# Fitting a helical minibinder to a beetle thiol reductase

Aromatic and aliphatic side chains offer a binder a surface to pack against, but when they lie among charged groups and exposed backbone, covering them means accommodating their polar neighbours too. That was the problem posed by this site on gamma-interferon-inducible lysosomal thiol reductase from Galerucinae, shown here as a sequence that may be just one domain.

Target sequence: MKGKAINFLVLFSCLWLSEQAQVKVSVYYEVLCPDSIDFISNQFHPTYKDLKDYIDVEFIPYGHASETNITGQWAFTCQHGPAECFGNAFHSCVLALNSDKIKTENFVYCSMSSSDPASLQIIEQCLDKADLVWKTIKNCYFSNEYVKYLIQNGEKTRAAENTSFIPTIVLNDKFSQENQDDALSDFRKLICKTLNYEPKECKEEGIKLILA

Starting binder: MSDIEERLREMEKYIEELDKKGMDYEEIKEAVERKFSKDDEKSQFLALMLFQEALARLARRAQ

Structure prediction before any mutation:
Amino acid sequence: MKGKAINFLVLFSCLWLSEQAQVKVSVYYEVLCPDSIDFISNQFHPTYKDLKDYIDVEFIPYGHASETNITGQWAFTCQHGPAECFGNAFHSCVLALNSDKIKTENFVYCSMSSSDPASLQIIEQCLDKADLVWKTIKNCYFSNEYVKYLIQNGEKTRAAENTSFIPTIVLNDKFSQENQDDALSDFRKLICKTLNYEPKECKEEGIKLILA
Amino acid sequence: MSDIEERLREMEKYIEELDKKGMDYEEIKEAVERKFSKDDEKSQFLALMLFQEALARLARRAQ
Repeated sequence: MKGKAINFLVLFSCLWLSEQAQVKVSVYYEVLCPDSIDFISNQFHPTYKDLKDYIDVEFIPYGHASETNITGQWAFTCQHGPAECFGNAFHSCVLALNSDKIKTENFVYCSMSSSDPASLQIIEQCLDKADLVWKTIKNCYFSNEYVKYLIQNGEKTRAAENTSFIPTIVLNDKFSQENQDDALSDFRKLICKTLNYEPKECKEEGIKLILA
Repeated sequence: MSDIEERLREMEKYIEELDKKGMDYEEIKEAVERKFSKDDEKSQFLALMLFQEALARLARRAQ
């Protein structure tokens, strides 16, 4: 009887450890958008470094791009010119072909925080730095495989409740203007508030709230 | 920048010429890649990026 109770306690402990609270964060962005660059570089990445165990990130590069079908073939127009379409395509390939969220976030940050996020040299360097395979992404572009990923991201962006401002930040698939404004001003605080300040990495934010 | 715009306009003219000859999309793409890229990876990426933009610009003019 006691041996069964011990085994039951071990199983119960494993269930508790496996039910970690997470916030799904969807970031709708454009590779050459200055506001997207600022958010990812100065708000998202610093927060993700500390809170990655509590964040399930989804990056959606497309923004206010558009697509046109020409006799069965797709062409894209991007808000910041053809270089942005190039950057969005490469980010889409990286995100679609790699399931490791830590590595793909490191890539997105490396690209977006660089001097030229859409340059081929920066993209190749950032793939190497993130331990991702350049040849896979090169083949995605040259084979036109990237086209279906850009179309999928356009569909996600159009289906989202409100993507009038890029970047758009959505928590747990539910858009609110309050969350959008809070994300752009203090994303770390928003995440900690959403997690009820339970992570130890949110203790500083909880102290600030009490002292305010 | 002016070099990119000049290259786009040249590419658009070439696409229109090939279309008038009855070439299909894959034939036109291959011809554009040959004419506008060198035998290096970076120039091939640029040619394909510009090809997508040239198609989009031609589509807007057709509307």

All structures and outcomes here were computed, with a structure prediction model rather than an assay judging each design.

The 63-residue binder started with its third helix lying across the target's helical residues Phe86, Leu120, Trp134, Tyr141 and Phe142 and reaching to the strands around Ile70. Each trial made one or more replacements in the parent sequence, meaning the best design up to that point.

## The middle of helix 3

Trial 1 changed lysine 42 to leucine and glutamate 53 to isoleucine, and predicted binding was much weaker. The binder's Lys42 had rested against target Leu120, and Glu53 against target Pro82. Greasier side chains might seem suited to such partners, but the variant had no reliable placement on the target, so its contacts could not be read and neither replacement could be singled out.

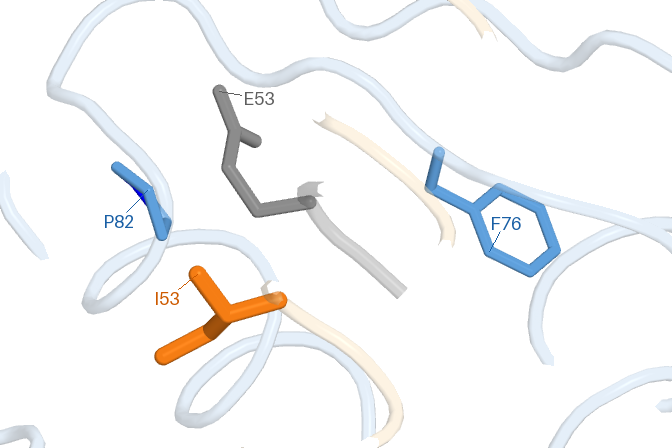
Glutamate 53 to isoleucine near Phe76 and Pro82, with the old side chain gray, the new one orange and target residues blue. In every panel, a dashed line is a polar contact in that particular model; the discussion ignores those that don't recur across predictions.

Trial 2 combined arginine 7 to isoleucine with phenylalanine 45 to leucine, and it ranked worse. The binder's Arg7 had made no lasting contact, whereas Phe45 had nestled among target Phe86, Phe90, Leu120, Trp134, Lys138, Tyr141 and Phe142. Leucine is smaller but still hydrophobic, and without a dependable model of the complex, the loss could not be assigned to either position.

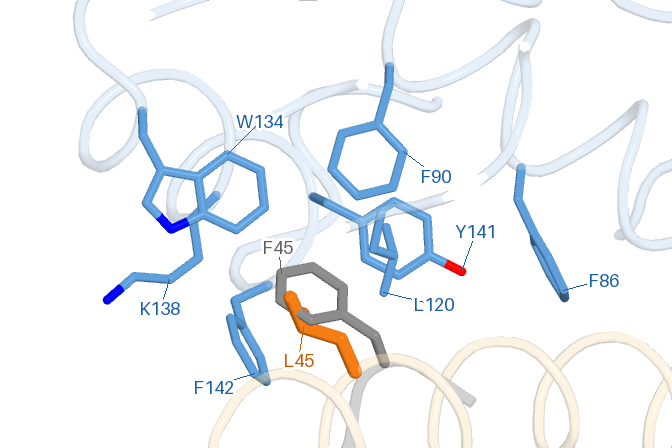
Phenylalanine 45 to leucine among target residues including Phe86, Trp134, Tyr141 and Phe142.

In trial 3, serine 2 to lysine and methionine 49 to lysine gave a far poorer predicted binder. Binder Ser2 had no steady partner, but Met49 had packed against target Pro82 and Phe86 while its backbone hydrogen-bonded to Tyr141. No convincing complex emerged, plausibly because a charge is costly to bury against those nonpolar rings.

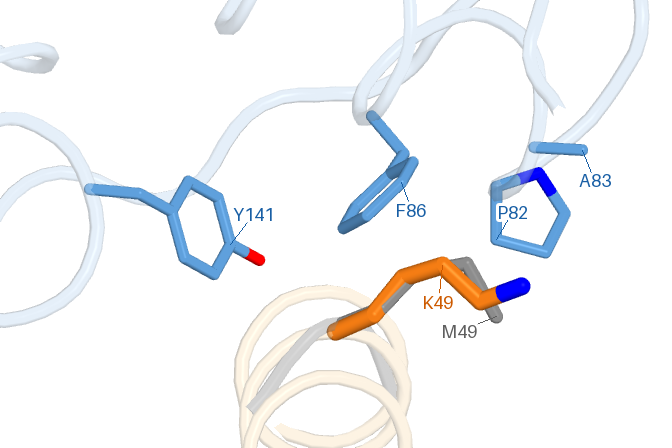
Methionine 49 to lysine, overlaid on the earlier pose, beside target Pro82, Ala83, Phe86 and Tyr141.

## Helix 2 and the aromatic patch

Trial 4 changed alanine 31 to lysine, which was predicted to improve binding. Neither side chain at this helix 2 position held a contact with the target. Elsewhere, binder Glu41 stopped packing against target Lys138 but kept their salt bridge. The contacts did not explain the gain. The variant with Lys31 became the parent sequence.

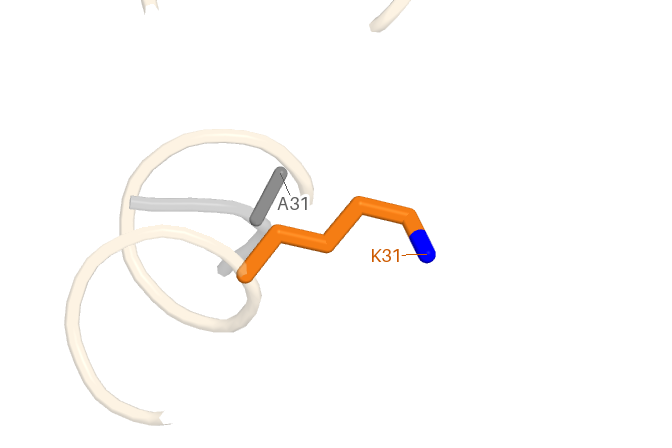
Alanine 31 to lysine, with no target residue close enough to be drawn.

With tyrosine 25 to histidine and leucine 48 to valine, trial 5 ranked far worse. The binder's Tyr25 had touched target Gln73 and hydrogen-bonded to Asn144, while Leu48 had leaned on Tyr141 and Phe142. Both new side chains are shorter and may have fallen short of these partners, though the complex was too uncertain to tell.

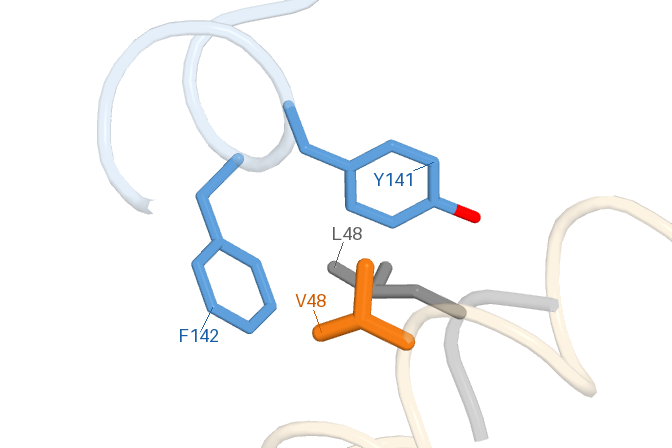
Leucine 48 to valine next to target Tyr141 and Phe142.

Trial 6 changed only phenylalanine 45 to tryptophan, and was predicted to impair binding severely. The old ring had sat in the hollow bounded by target Phe86, Phe90, Leu120, Trp134, Tyr141 and Phe142. The binder now found no secure position, suggesting that the larger indole did not fit there.

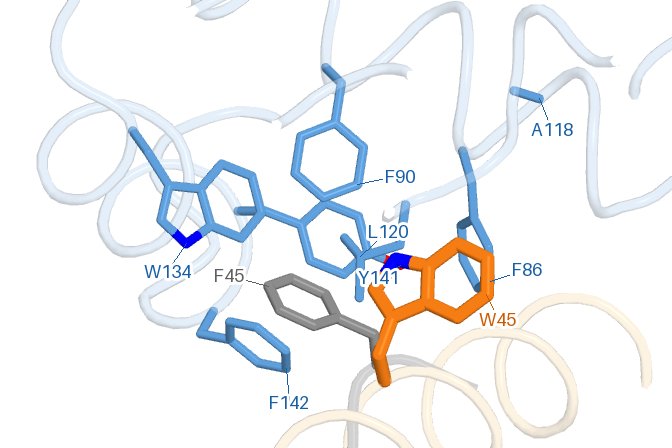
Phenylalanine 45 to tryptophan among target residues including Phe86, Phe90, Leu120 and Trp134.

Trial 7 paired glutamate 41 to aspartate with methionine 49 to alanine, and predicted binding weakened greatly. Binder Glu41 had formed a salt bridge with target Lys138, despite lying near the like-charged Glu124, and Met49 had covered Pro82, Ala83 and Phe86. Aspartate keeps the charge with less reach, and alanine removes most of the packing surface. Either could explain why the placement became unreliable.

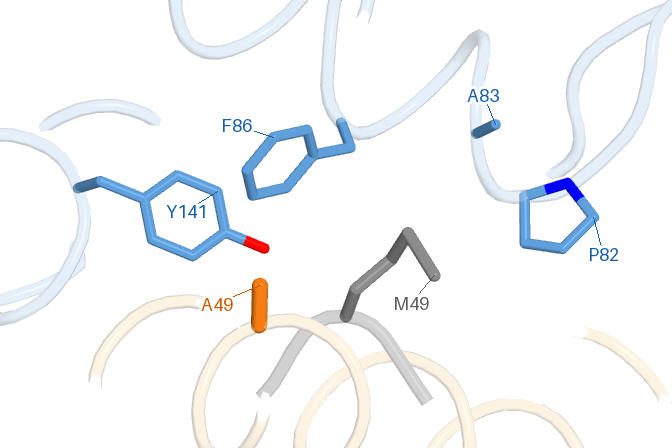
Methionine 49 to alanine beside target Pro82, Ala83, Phe86 and Tyr141.

## The strands and the polar rim

In trial 8, alanine 59 to glycine alone made a much poorer predicted binder. The methyl group, near the end of helix 3, had rested on the target's strand residues Thr68 and Ile70. Glycine removes that group and tends to loosen helices, either of which may have mattered in this parent sequence. The variant had no well-defined binding position.

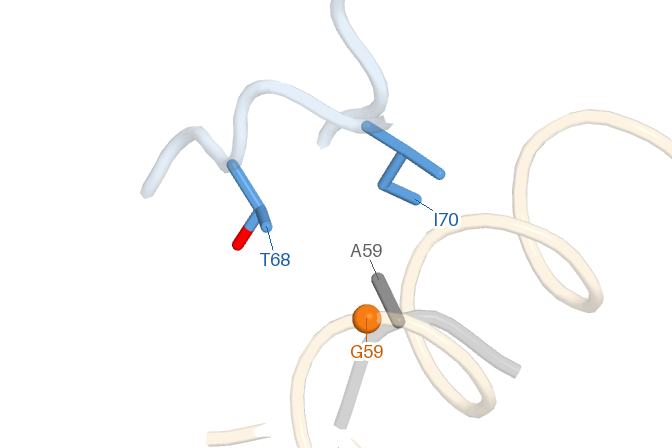
Alanine 59 to glycine opposite target Thr68 and Ile70.

Trial 9 made three replacements, lysine 29 to aspartate, glutamate 41 to lysine and glutamine 52 to methionine, and ranked much worse. Binder Lys29 had hydrogen-bonded to target Asn144 and the backbone of Phe142, while Gln52 had only grazed Trp74, Asn144 and Tyr146. Aspartate cannot donate hydrogen bonds as lysine does, and Lys41 would face target Lys138 with a like charge. Both were plausible costs, but no trustworthy complex was available to check them.

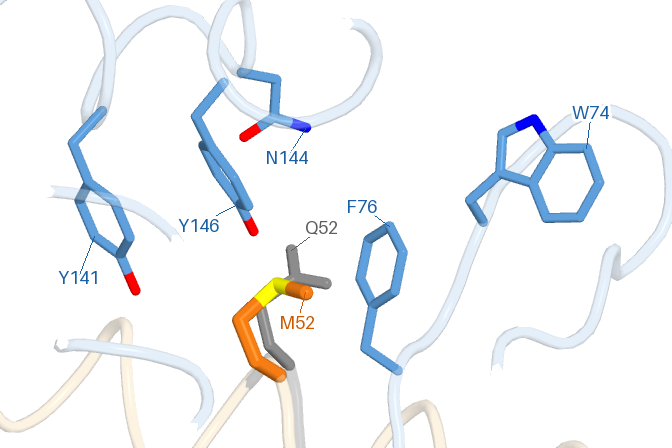
Glutamine 52 to methionine, overlaid on the earlier pose, near target Trp74, Phe76, Asn144 and Tyr146.

## Around Trp134 and Lys138

Trial 10 combined glutamate 30 to alanine with phenylalanine 45 to leucine, and predicted binding was stronger. Binder position 30 had no steady contact before or after. Leu45 kept target Trp134, Lys138 and Phe142 from the wider set that the ring had touched. The binder shifted, bringing its Leu8 onto target Pro82 and its Lys42 into a salt bridge with Glu124, while Tyr25 lost Gln73 and Asn144 and Lys29 lost the Phe142 backbone.

Both replacements entered the parent sequence. Leu45 had also appeared in trial 2, with a different companion and without Lys31, so its value may depend on the surrounding sequence.

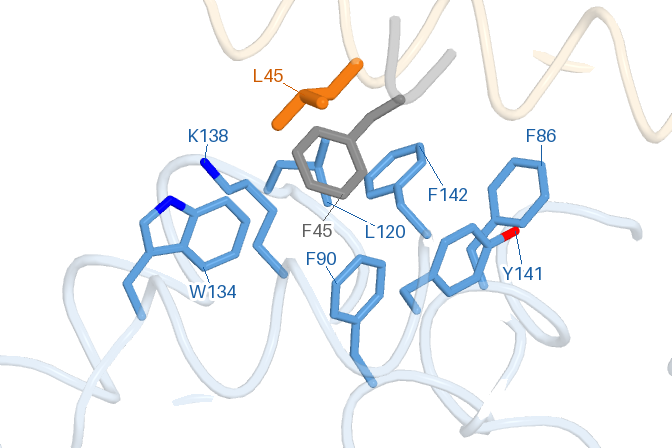
Phenylalanine 45 to leucine among target residues including Leu120, Trp134, Lys138 and Phe142.

Trial 11 changed glutamate 5 to histidine, leucine 8 to methionine and lysine 42 to arginine, which together were predicted to impair binding sharply. Binder positions 5 and 8 both lost touch with target Pro82. Arg42 kept Leu120 and reached Gln121, but gave up Trp134 and the Glu124 salt bridge. As the binder moved, Tyr25 and Lys29 regained their hydrogen bonds, while Leu45 left target Lys138 and Met49 left Phe90 and Leu120. The recovered rim contacts apparently did not offset these losses.

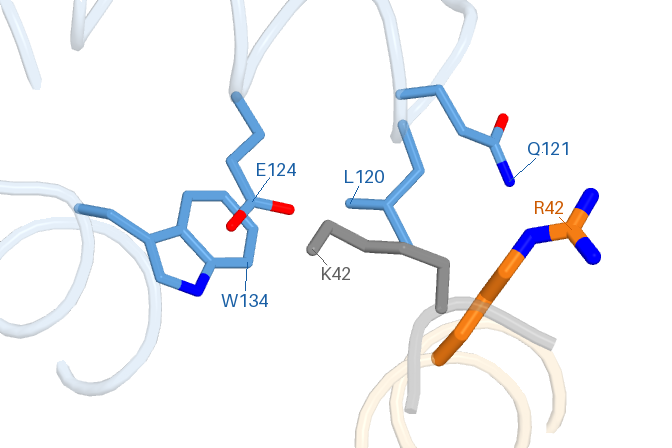
Lysine 42 to arginine near target Leu120, Gln121, Glu124 and Trp134.

For trial 12, glutamate 41 to glutamine, leucine 50 to phenylalanine and arginine 60 to methionine produced a far poorer predicted binder. Binder Glu41 had paired with target Lys138, Leu50 had packed against Phe86, and Arg60 had lain on Ile70. The complex could not be modelled confidently. Losing the salt bridge or crowding Phe86 may have contributed.

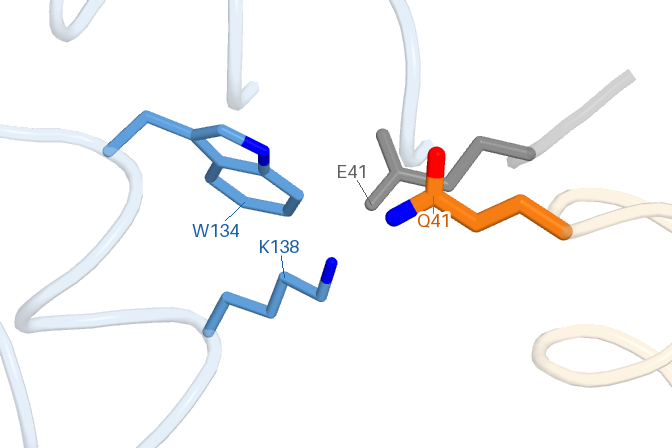
Glutamate 41 to glutamine beside target Trp134 and Lys138.

Trial 13 brought together glutamate 41 to tyrosine, leucine 50 to tyrosine and glutamate 53 to isoleucine, and it ranked far worse. This again removed the acidic partner of target Lys138 and put a ring at the position facing Phe86, while also altering the contact with Pro82. No settled arrangement emerged to separate these effects.

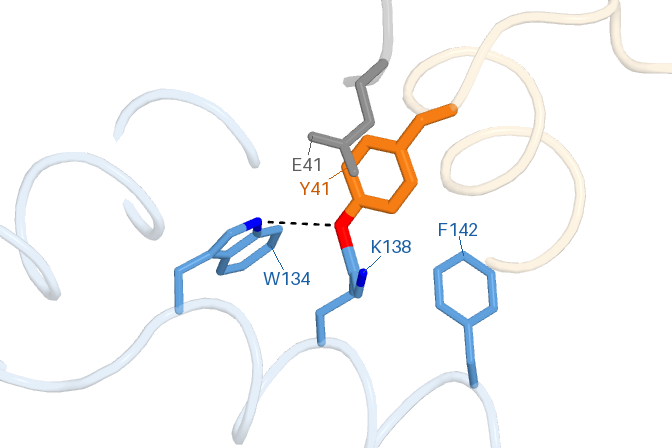
Glutamate 41 to tyrosine near target Trp134, Lys138 and Phe142.

## The strand edge and the face of Phe142

In trial 14, isoleucine 4 to alanine, glutamine 52 to asparagine and alanine 59 to glycine made predicted binding much stronger. Binder Gln52 had merely brushed target Tyr141, whereas the shorter Asn52 hydrogen-bonded to the backbone of Phe76. Ala4 gave up the contact that isoleucine had made with Pro82, and Gly59 only skimmed Thr68 and Ile70. The binder shifted again, restoring the hydrogen bonds of Tyr25 and Lys29 while losing the Leu8 contact and the Lys42 salt bridge.

An amide suits exposed strand backbone, making Asn52 an attractive explanation, but it was never tested alone. Glycine may have cost less than in trial 8 because Ala59 was by now hardly touching the target. All three replacements passed into the parent sequence.

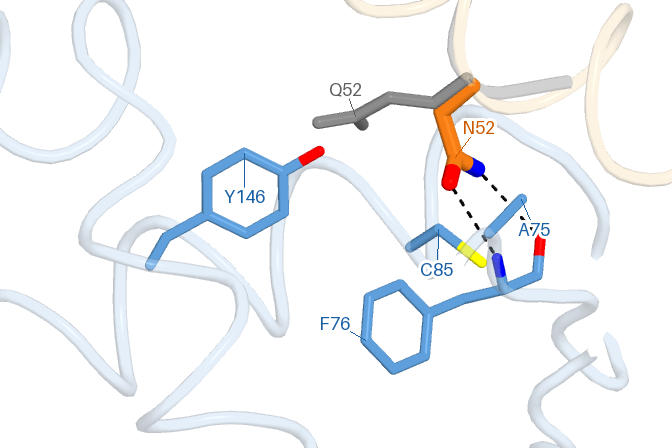
Glutamine 52 to asparagine near target Ala75, Phe76, Cys85 and Tyr146.

Trial 15 changed lysine 13 to valine, aspartate 19 to isoleucine and alanine 62 to arginine, leaving predicted binding essentially unchanged. None of these binder positions had held a steady contact. Ile19 now met target Thr71 and Arg62 met Ile70, while Val13 stayed clear and binder Leu46 lost Leu120. Extra peripheral contacts brought no evident net benefit, and the parent sequence was retained.

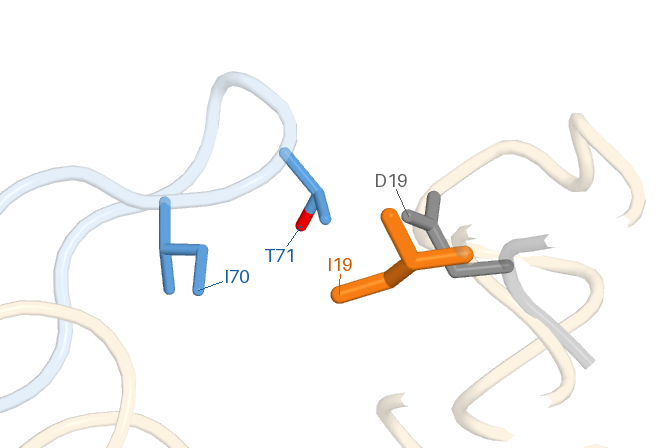
Aspartate 19 to isoleucine beside target Ile70 and Thr71.

Trial 16, leucine 48 to asparagine, ranked much worse. The binder's leucine had packed against target Phe142. Asparagine is fairly similar in shape but polar, and the loss of a reliable placement suggested that this ring needed a nonpolar partner.

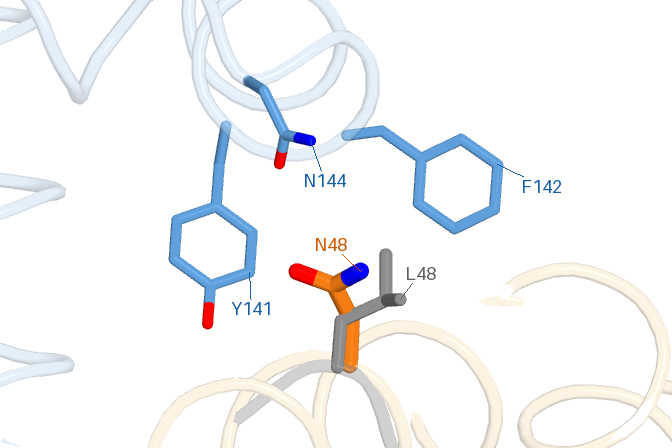
Leucine 48 to asparagine near target Tyr141, Phe142 and Asn144.

Leucine 48 to glutamate, in trial 17, was predicted to impair binding heavily. The position that had covered target Phe142 now carried a charge, and the modelled complex was again uncertain. Burying a carboxylate against an aromatic face probably sacrificed hydration with little in return.

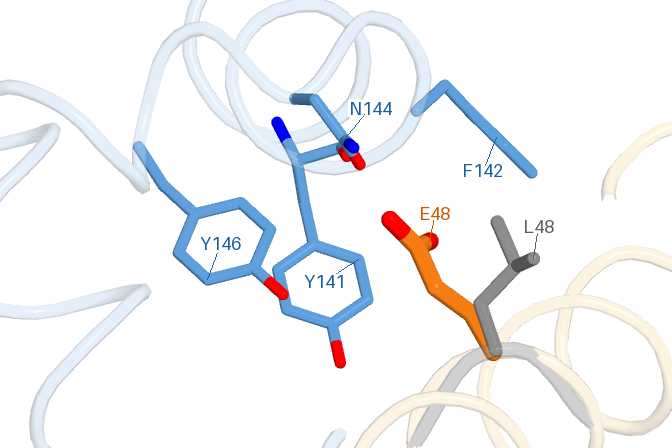
Leucine 48 to glutamate, overlaid on the earlier pose, near target Tyr141, Phe142, Asn144 and Tyr146.

## What this target wants from a binder

The best design came from trial 14. It carried Ala4, Ala30, Lys31, Leu45, Asn52 and Gly59, had a confidently modelled interface, and was a far better predicted binder than the start.

Final binder: MSDAEERLREMEKYIEELDKKGMDYEEIKAKVERKFSKDDEKSQLLALMLFNEALARLGRRAQ

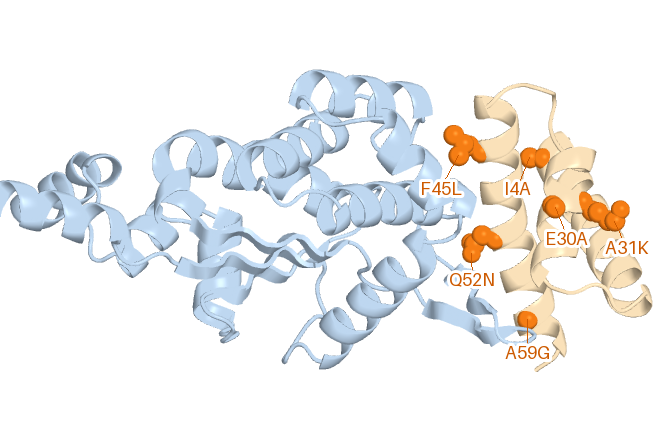
The final complex, with the target pale blue, the binder pale orange and side chains that differ from the start as orange spheres.

The predictions favored a hydrophobic core of moderate-sized side chains on helix 3: binder Leu45 among target Phe86, Leu120, Trp134, Tyr141 and Phe142, Leu48 on Phe142, and Met49 on Pro82 and Phe86. Around it, they favored matched polar groups: binder Glu41 paired with target Lys138, Tyr25 and Lys29 hydrogen-bonded to Asn144, and Asn52 bonded to the Phe76 backbone. Most of these were supported only by modelled contacts and combined replacements, and Gly59 did well only alongside other changes.

Single replacements gave the clearest warnings: the predictions disfavored tryptophan at binder position 45 and asparagine or glutamate at 48. Less directly, they argued against shrinking or charging Met49, replacing Glu41, or placing an aromatic ring at 50.